# Fitting an antibody to the strands and loops of a CENP-V/GFA protein

This site on a CENP-V/GFA domain-containing protein from Ascomycota poses a problem of mixed chemistry. Isoleucine, methionine and valine side chains lie among lysines, a glutamate and exposed backbone. A binder has to cover the nonpolar surface while offering partners to any polar groups it cuts off from water.

The target sequence: MAKGSCMCGQIGYEYTGEPATTALCHCTDCQKWTGAAYTSNVVVPRTSFKVTKGSPKDYDAVGASGKINKHWFCGTCGSSLYTELEIMPDVTCVKSGGLDGGAANHDIKVEVG

The starting antibody Fv: VH: QVQLQESGPGLVKPSETLSLTCTVSGFSVSGNDLHWVRQAPGKGLEWLGVIYSSGRTDYNTPFTSRLTISVDTSKNQFSLKLSSVTAADTAVYYCARELDFYLDHWGQGTLVTVSS VL: EIVLTQSPDFQSVTPKEKVTITCRASQSVFNLLHWYQQKPDQSPKLLIKHAKTLASGIPSRFSGSGSGTDFTLTINSLEAEDAATYYCQQSLYSLKTFGQGTKLEIK

Modelled complex:
Amino acid sequence: MAKGSCMCGQIGYEYTGEPATTALCHCTDCQKWTGAAYTSNVVVPRTSFKVTKGSPKDYDAVGASGKINKHWFCGTCGSSLYTELEIMPDVTCVKSGGLDGGAANHDIKVEVG
Amino acid sequence: QVQLQESGPGLVKPSETLSLTCTVSGFSVSGNDLHWVRQAPGKGLEWLGVIYSSGRTDYNTPFTSRLTISVDTSKNQFSLKLSSVTAADTAVYYCARELDFYLDHWGQGTLVTVSS
Amino acid sequence: EIVLTQSPDFQSVTPKEKVTITCRASQSVFNLLHWYQQKPDQSPKLLIKHAKTLASGIPSRFSGSGSGTDFTLTINSLEAEDAATYYCQQSLYSLKTFGQGTKLEIK
Repeated sequence: MAKGSCMCGQIGYEYTGEPATTALCHCTDCQKWTGAAYTSNVVVPRTSFKVTKGSPKDYDAVGASGKINKHWFCGTCGSSLYTELEIMPDVTCVKSGGLDGGAANHDIKVEVG
Repeated sequence: QVQLQESGPGLVKPSETLSLTCTVSGFSVSGNDLHWVRQAPGKGLEWLGVIYSSGRTDYNTPFTSRLTISVDTSKNQFSLKLSSVTAADTAVYYCARELDFYLDHWGQGTLVTVSS
Repeated sequence: EIVLTQSPDFQSVTPKEKVTITCRASQSVFNLLHWYQQKPDQSPKLLIKHAKTLASGIPSRFSGSGSGTDFTLTINSLEAEDAATYYCQQSLYSLKTFGQGTKLEIK
């Protein structure tokens, strides 16, 4: 089980089991959303992920095909938490920087973007 | 109507650089992920690489030292350069656009023959 | 490094019959597995996207199924125009890969 939170602590979440994969995403939406050169992600089954505290806010980014990438963040501190891609409905992409222990605990297996 | 069209020399000498251009219409090379794929005569499809909308590139492992993919936004084109070619690089070369992780449109392909 | 293994490599088929082509991935690719049709002397054409969704303009006799590592392309009532080579392709990993292809011919 892994746990994470936003910077201010109002939002908490967790996932169970091992990530299905780990990935860096270099796309410009990830850069704009986080202000970083890329996002670091653990990709988990959506059924193994849940928000345990608070209520994150969402923003729908629309890709060129019209497909939605829903971005979940803390409405108070702005922390980027996880995304839900319409094209991959069975997984949640957790931004590993919000996990307890930070992003360094996850070997990257995939890079995209 | 999305279209891609490959152009370049059909014949390249061994050890020289193969250079191809893909001219696109109906969309901008900016903001799109753009691929090169090749097919040796009688063989299957071989993915060569991609240039992402970010400007990053990923190249298939055998080509990392020889392949360069680049974009010219002013001409709405992207290109492939493959250095130090041999007869094994003889193939039909395709450019393609990615949408949502699949290649939704392909060029017609251009045959490049590597021969003395 | 993801290997896609198609089966069969070649099949000669009678019109109107059902054809099944399989693709097995060496690791899970979730639903990021796509099928392309290539007729002789033509470029590949997208047939099935995200394992199961027909591309625009593709006849309903084509269908796709599977997720993870095991995928199937089905042609329910083969027509003469379906004589082609079919390729699966995964797009999860940064190094994109194609299956070796399955050639269908008409008897």

All structures and effects on binding described here come from computational prediction, not from laboratory measurement. Binder residues carry H: for the heavy chain or L: for the light chain, and target residues have no prefix. Numbering runs sequentially along each chain and follows no antibody scheme. Each mutant is built from, and compared with, the best design so far.

## CDR-H2, CDR-L1 and the end of the target chain

Once H:Asp58→His and L:Leu32→Tyr are introduced together, the predicted interaction weakens sharply. In the starting design, H:Asp58 of CDR-H2 only grazes Glu111, while L:Leu32 of CDR-L1 rests against Met88. The mutant has no reliable modelled placement. Tyrosine may crowd the methionine, but the two substitutions cannot be judged separately.

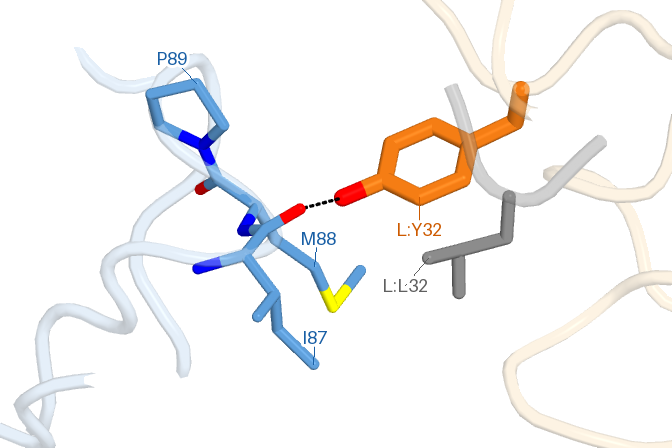
L:Leu32→Tyr beside Ile87, Met88 and Pro89, with the old side chain gray, the new one orange and target residues blue. Here and below, any dashes link polar atoms that lie close in one sampled model; the discussion ignores those that don't recur across predictions.

H:Ser54→Asp is predicted to disfavor complex formation strongly. This CDR-H2 serine lies just within reach of His26, Thr28 and Gly113, and with aspartate the binding geometry becomes uncertain. A larger, charged group is probably hard to accommodate so near the target's backbone.

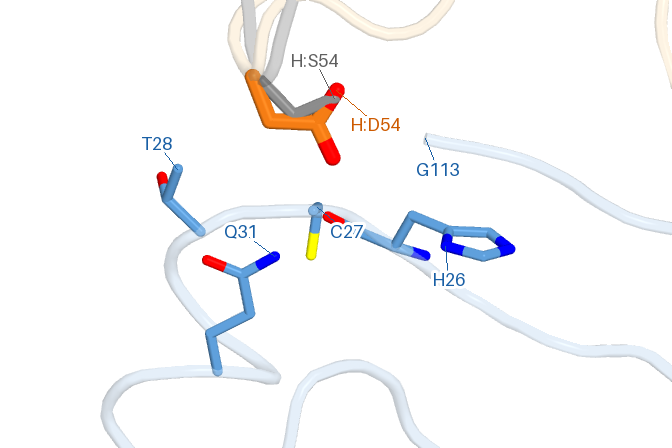
H:Ser54→Asp near His26, Thr28 and Gly113.

H:Arg56→Asp greatly weakens predicted affinity for the target. The arginine, also in CDR-H2, lies against His26, forms a salt bridge with Glu111 and hydrogen-bonds to the Gly113 backbone. No dependable complex emerges for the mutant. Aspartate is presumably too short to do these jobs, and its charge would repel Glu111.

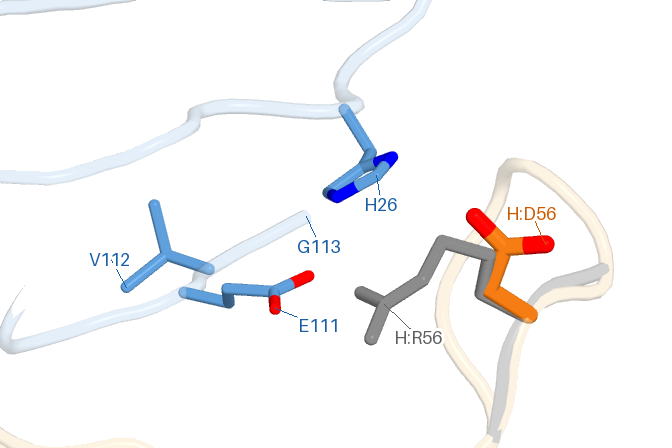
H:Arg56→Asp with His26, Glu111 and Gly113.

For H:Tyr52→Pro, computed binding shows a large loss relative to the best design so far. The tyrosine covers Gly113, whose lack of a side chain lets a ring approach closely. The mutant cannot be placed with confidence. Proline removes the aromatic surface and may also distort CDR-H2.

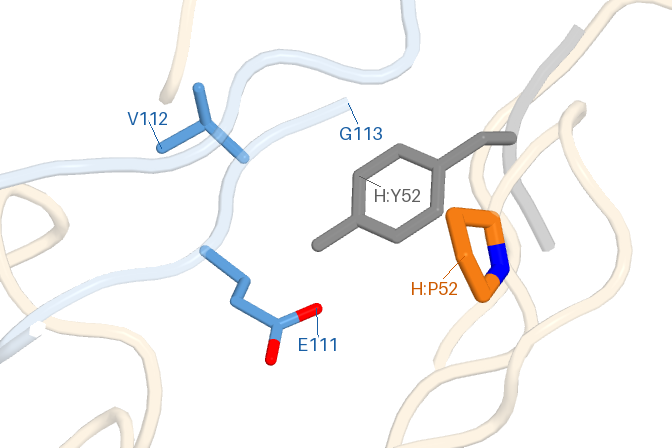
H:Tyr52→Pro beside Glu111, Val112 and Gly113.

## CDR-H3 and the surrounding binder loops

With H:Leu99→Tyr in place, the modelled interaction becomes much weaker. This CDR-H3 leucine sits against Ala64 and Ser65 in a target loop. The mutant finds no convincing orientation, which suggests that a long, rigid ring does not fit where the leucine does.

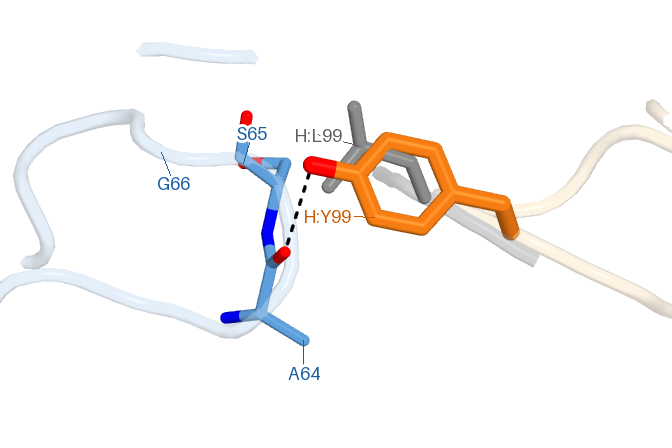
H:Leu99→Tyr beside Ala64, Ser65 and Gly66.

L:Phe30→Leu is expected to favor complex formation, and it is carried forward. In CDR-L1, phenylalanine touches Ala20, Thr21 and Met88. Leucine keeps only Met88, but elsewhere H:Phe101 gains contact with Val112. The smaller nonpolar side chain may let the whole antibody settle more comfortably, so a residue's own contacts are an incomplete guide to its value.

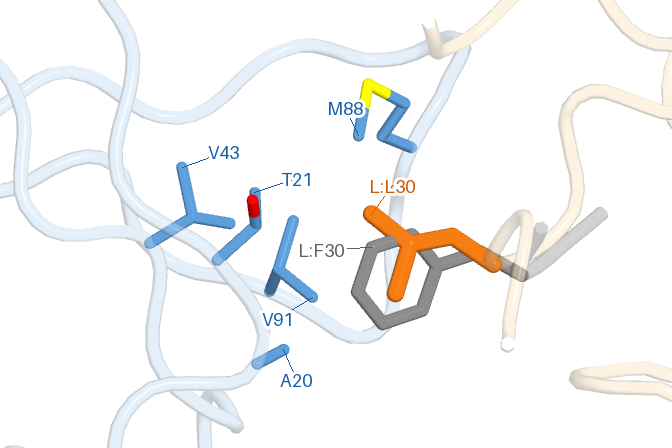
L:Phe30→Leu among Ala20, Thr21, Met88 and Val91.

H:Ser53→Tyr lowers predicted affinity steeply. The serine, in CDR-H2, makes only glancing contact with Thr28, and the mutant yields no trustworthy arrangement. A likely reading is that this position lacks room for a ring, however little the serine appears to do.

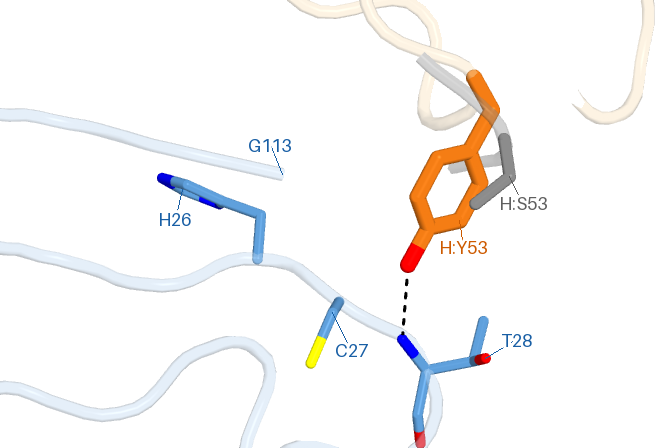
H:Ser53→Tyr near His26, Cys27 and Thr28.

For H:Phe101→Asn with L:Ser94→Arg, the result is a large loss of predicted binding. Beforehand, H:Phe101 in CDR-H3 presses against Ile87 and Val112, and L:Ser94 in CDR-L3 hydrogen-bonds to the Glu111 backbone. The mutant docks differently. Its asparagine hydrogen-bonds to the Lys109 backbone, while its arginine lies against Glu18, hydrogen-bonds to the Pro19 backbone and pairs backbone to backbone with Ala20. These new contacts apparently cannot replace the original fit, though neither substitution can be singled out.

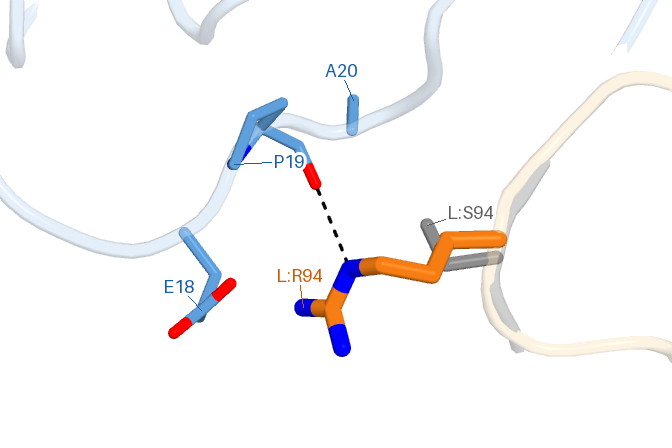
L:Ser94→Arg with Glu18, Pro19 and Ala20, the old binder laid onto the new pose.

Once H:Ser54→Asp and H:Asp100→Asn are combined, the computed interaction weakens greatly. H:Ser54 brushes Gly113, while H:Asp100 in CDR-H3 hydrogen-bonds to Ser65 and touches Ile87. The mutant has no well-defined placement. Because H:Ser54→Asp is already damaging alone, this pair says little about whether H:Asp100 needs its charge.

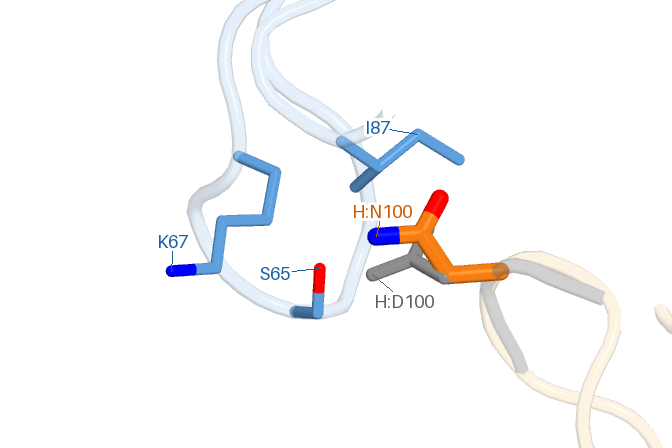
H:Asp100→Asn beside Ser65, Lys67 and Ile87.

## The target's lysines and Glu111

Together, L:Thr53→Glu and L:Tyr93→Trp are predicted to favor complex formation, and both are kept. In CDR-L2, threonine has no steady target partner, whereas glutamate forms a salt bridge with Lys67. In CDR-L3, tyrosine touches only Val110, whereas the broader tryptophan also reaches Thr21 and Lys109. Elsewhere, H:Ser54 gains a hydrogen bond to the Gly113 backbone, L:Leu30 picks up Ala20 and Val91, and H:Phe101 loses Val112. Charge pairing and wider packing are both plausible benefits, but this mutant does not separate them.

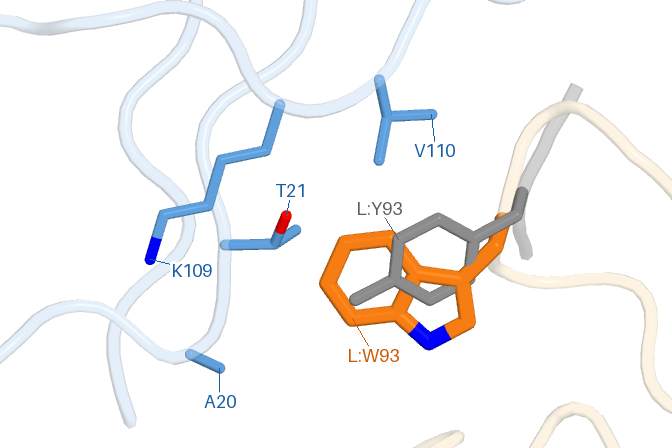
L:Tyr93→Trp among Thr21, Lys109 and Val110.

H:Arg56→Thr severely reduces expected affinity. The arginine's contacts with His26, Glu111 and the Gly113 backbone give way to an uncertain complex. Since neutral threonine fares badly, as aspartate does, repulsion alone is an unlikely explanation. The position seems to need arginine's reach and positive charge.

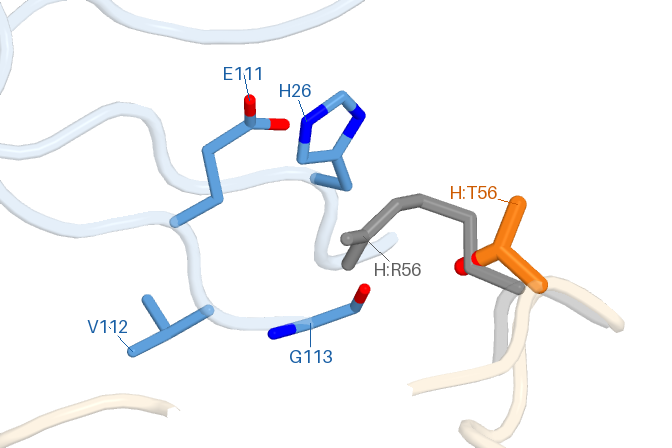
H:Arg56→Thr with His26, Glu111 and Gly113.

For H:Asp58→Thr, predicted binding shows a gain over the best design so far, and the substitution is retained. Aspartate skims Glu111, while threonine makes no lasting target contact, and H:Tyr52 now reaches Val112. Removing a negative charge near the glutamate may relieve repulsion. The earlier histidine also removes that charge, but its bulk or the accompanying L:Leu32→Tyr could mask any benefit.

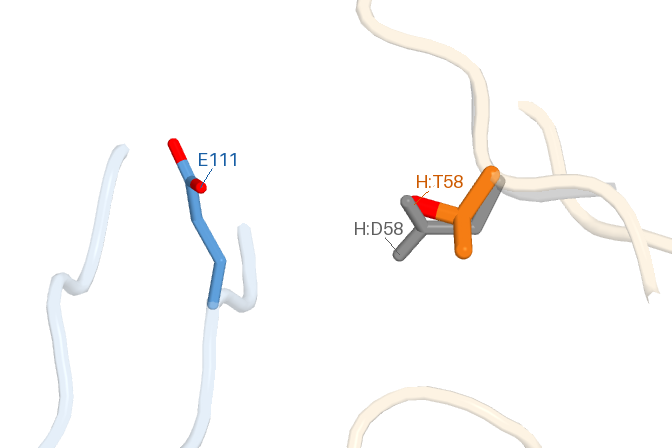
H:Asp58→Thr near Glu111.

## CDR-L3 and CDR-H2 along Lys109 to Gly113

Introducing L:Ser94→Phe makes the predicted interaction far weaker. Serine's hydrogen bond to the Glu111 backbone is replaced by a ring lying against that residue. H:Leu99 gains Ala64, but H:Tyr52 loses Val112 and L:Trp93 loses Thr21. The ring probably leaves a polar backbone group without a partner while nudging other contacts out of place.

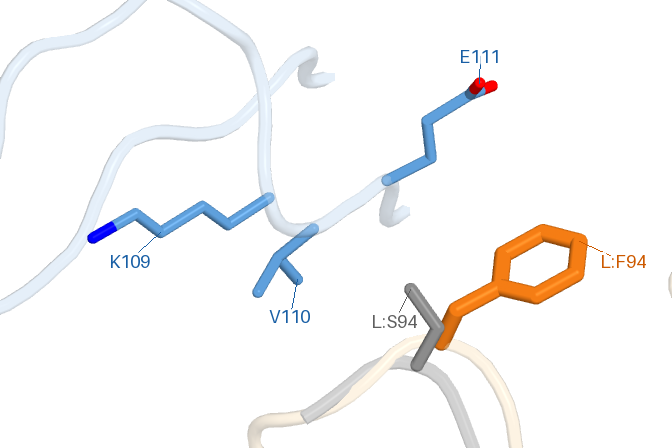
L:Ser94→Phe beside Lys109, Val110 and Glu111.

L:Leu32→Gly with L:Ser94→Glu is expected to disfavor the complex heavily. The original residues supply packing against Met88 and the hydrogen bond to the Glu111 backbone, and the mutant cannot be reliably positioned. Glycine strips away nonpolar surface, and glutamate brings like charge toward Glu111. Either or both could be responsible.

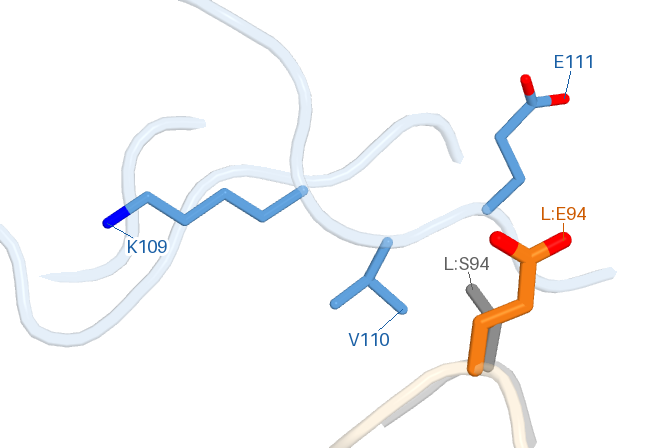
L:Ser94→Glu beside Lys109, Val110 and Glu111.

H:Ser54→His cuts predicted affinity sharply. Histidine leans against Thr28 but gives up serine's hydrogen bond to the Gly113 backbone. Taken with the aspartate result, this suggests that a small hydroxyl suits the position better than a larger polar group.

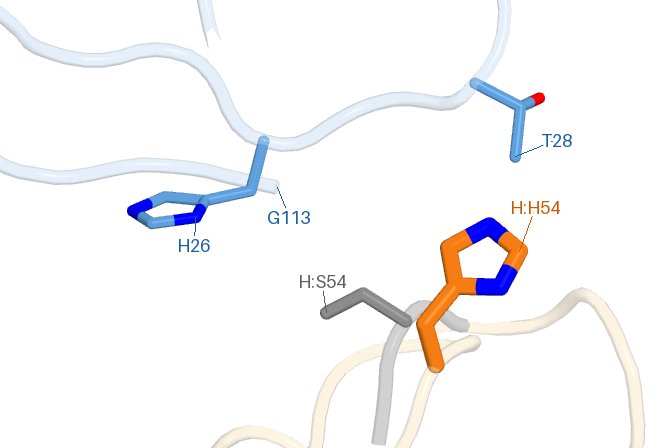
H:Ser54→His near His26, Thr28 and Gly113.

For L:Leu92→Tyr, modelled binding falls far below that of the best design so far. This CDR-L3 leucine only skirts Thr21 and Val110. Tyrosine makes firmer contact with Thr21, but neighboring L:Trp93 loses Lys109. The adjacent rings may compete for space, although the contacts do not fully explain so large a loss.

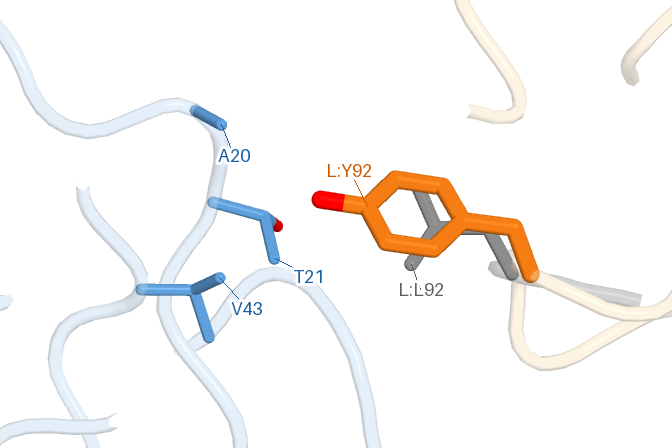
L:Leu92→Tyr near Ala20, Thr21 and Val43.

Once H:Ser54→Asp and L:Trp93→Tyr are both introduced, the computed interaction weakens greatly. Aspartate loses the Gly113 hydrogen bond and merely grazes His26. Tyrosine holds Val110 but lets go of Thr21 and Lys109. A new hydrogen bond from H:Arg56 to His26 and contact between H:Leu99 and Ala64 do not appear to compensate.

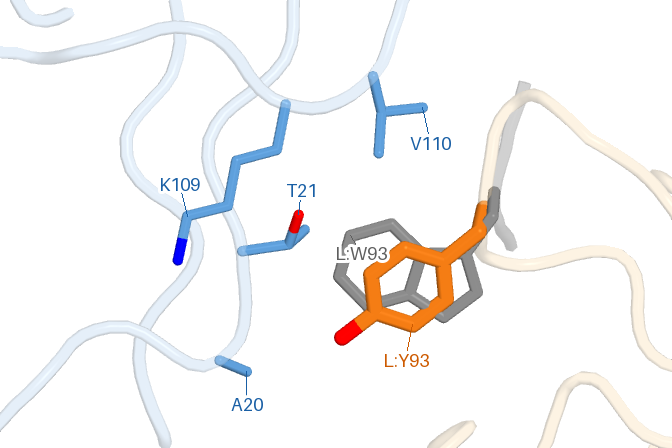
L:Trp93→Tyr among Thr21, Lys109 and Val110.

L:Trp93→Tyr alone is predicted to disfavor complex formation, clearly but less severely than the preceding pair. Again only Val110 remains of the tryptophan's partners, and L:Leu30 also loses Val91. This mutant isolates a benefit of tryptophan, probably its wider ring system, and implies that H:Ser54→Asp adds its own penalty to the pair.

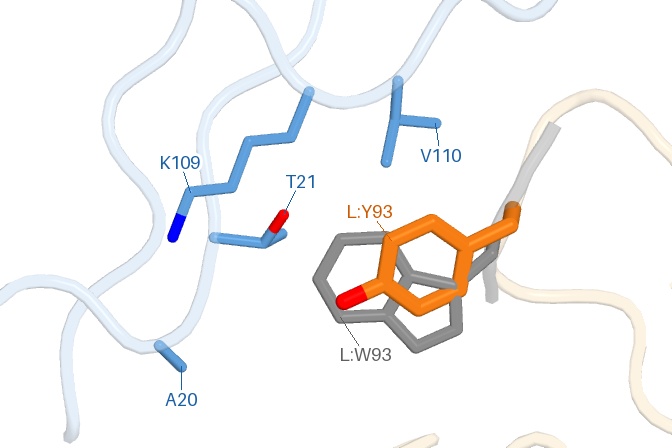
L:Trp93→Tyr with Ala20, Thr21, Lys109 and Val110.

## The whole interface

The best design overall carries H:Asp58→Thr, L:Phe30→Leu, L:Thr53→Glu and L:Tyr93→Trp. It is predicted to bind far better than the starting antibody, and its interface is modelled with confidence.

Its sequence: VH: QVQLQESGPGLVKPSETLSLTCTVSGFSVSGNDLHWVRQAPGKGLEWLGVIYSSGRTTYNTPFTSRLTISVDTSKNQFSLKLSSVTAADTAVYYCARELDFYLDHWGQGTLVTVSS VL: EIVLTQSPDFQSVTPKEKVTITCRASQSVLNLLHWYQQKPDQSPKLLIKHAKELASGIPSRFSGSGSGTDFTLTINSLEAEDAATYYCQQSLWSLKTFGQGTKLEIK

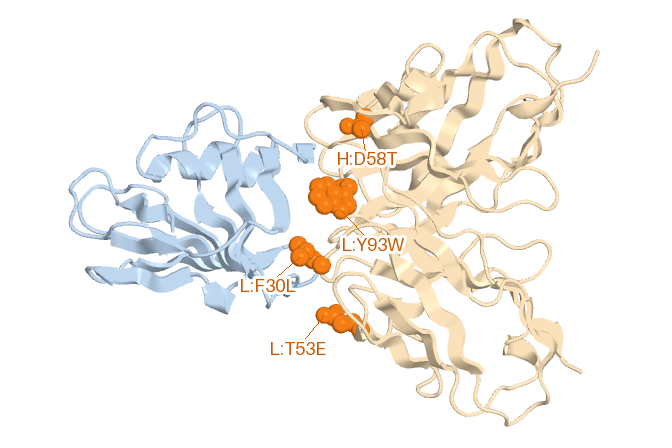
The whole final complex, with the target pale blue, the binder pale orange and side chains that differ from the start as orange spheres.

At the end of the target chain, the predictions favor a long, positive H:Arg56 for His26, Glu111 and Gly113, and an aromatic H:Tyr52 over Val112 and Gly113. They favor small hydroxyls at H:Ser54 and L:Ser94 for hydrogen bonds to the target's backbone, and a compact, neutral H:Thr58 nearby.

For packing, they favor a broad L:Trp93 across Thr21, Lys109 and Val110, but a more modest L:Leu30 against Ala20 and Val91. H:Asp100, H:Phe101, L:Asn31, L:Leu32 and L:His50 surround Ile87 and Met88, H:Leu99 and H:Asp100 meet Ser65, and L:Glu53 pairs with Lys67, though of these only H:Leu99 is varied alone.

The predictions argue against acidic replacements for H:Ser54 or H:Arg56, against shortening that arginine, and against proline at H:Tyr52. They also disfavor rings in place of H:Ser53, H:Ser54, H:Leu99, L:Leu92 or L:Ser94, where the smaller side chains appear to fit this target better.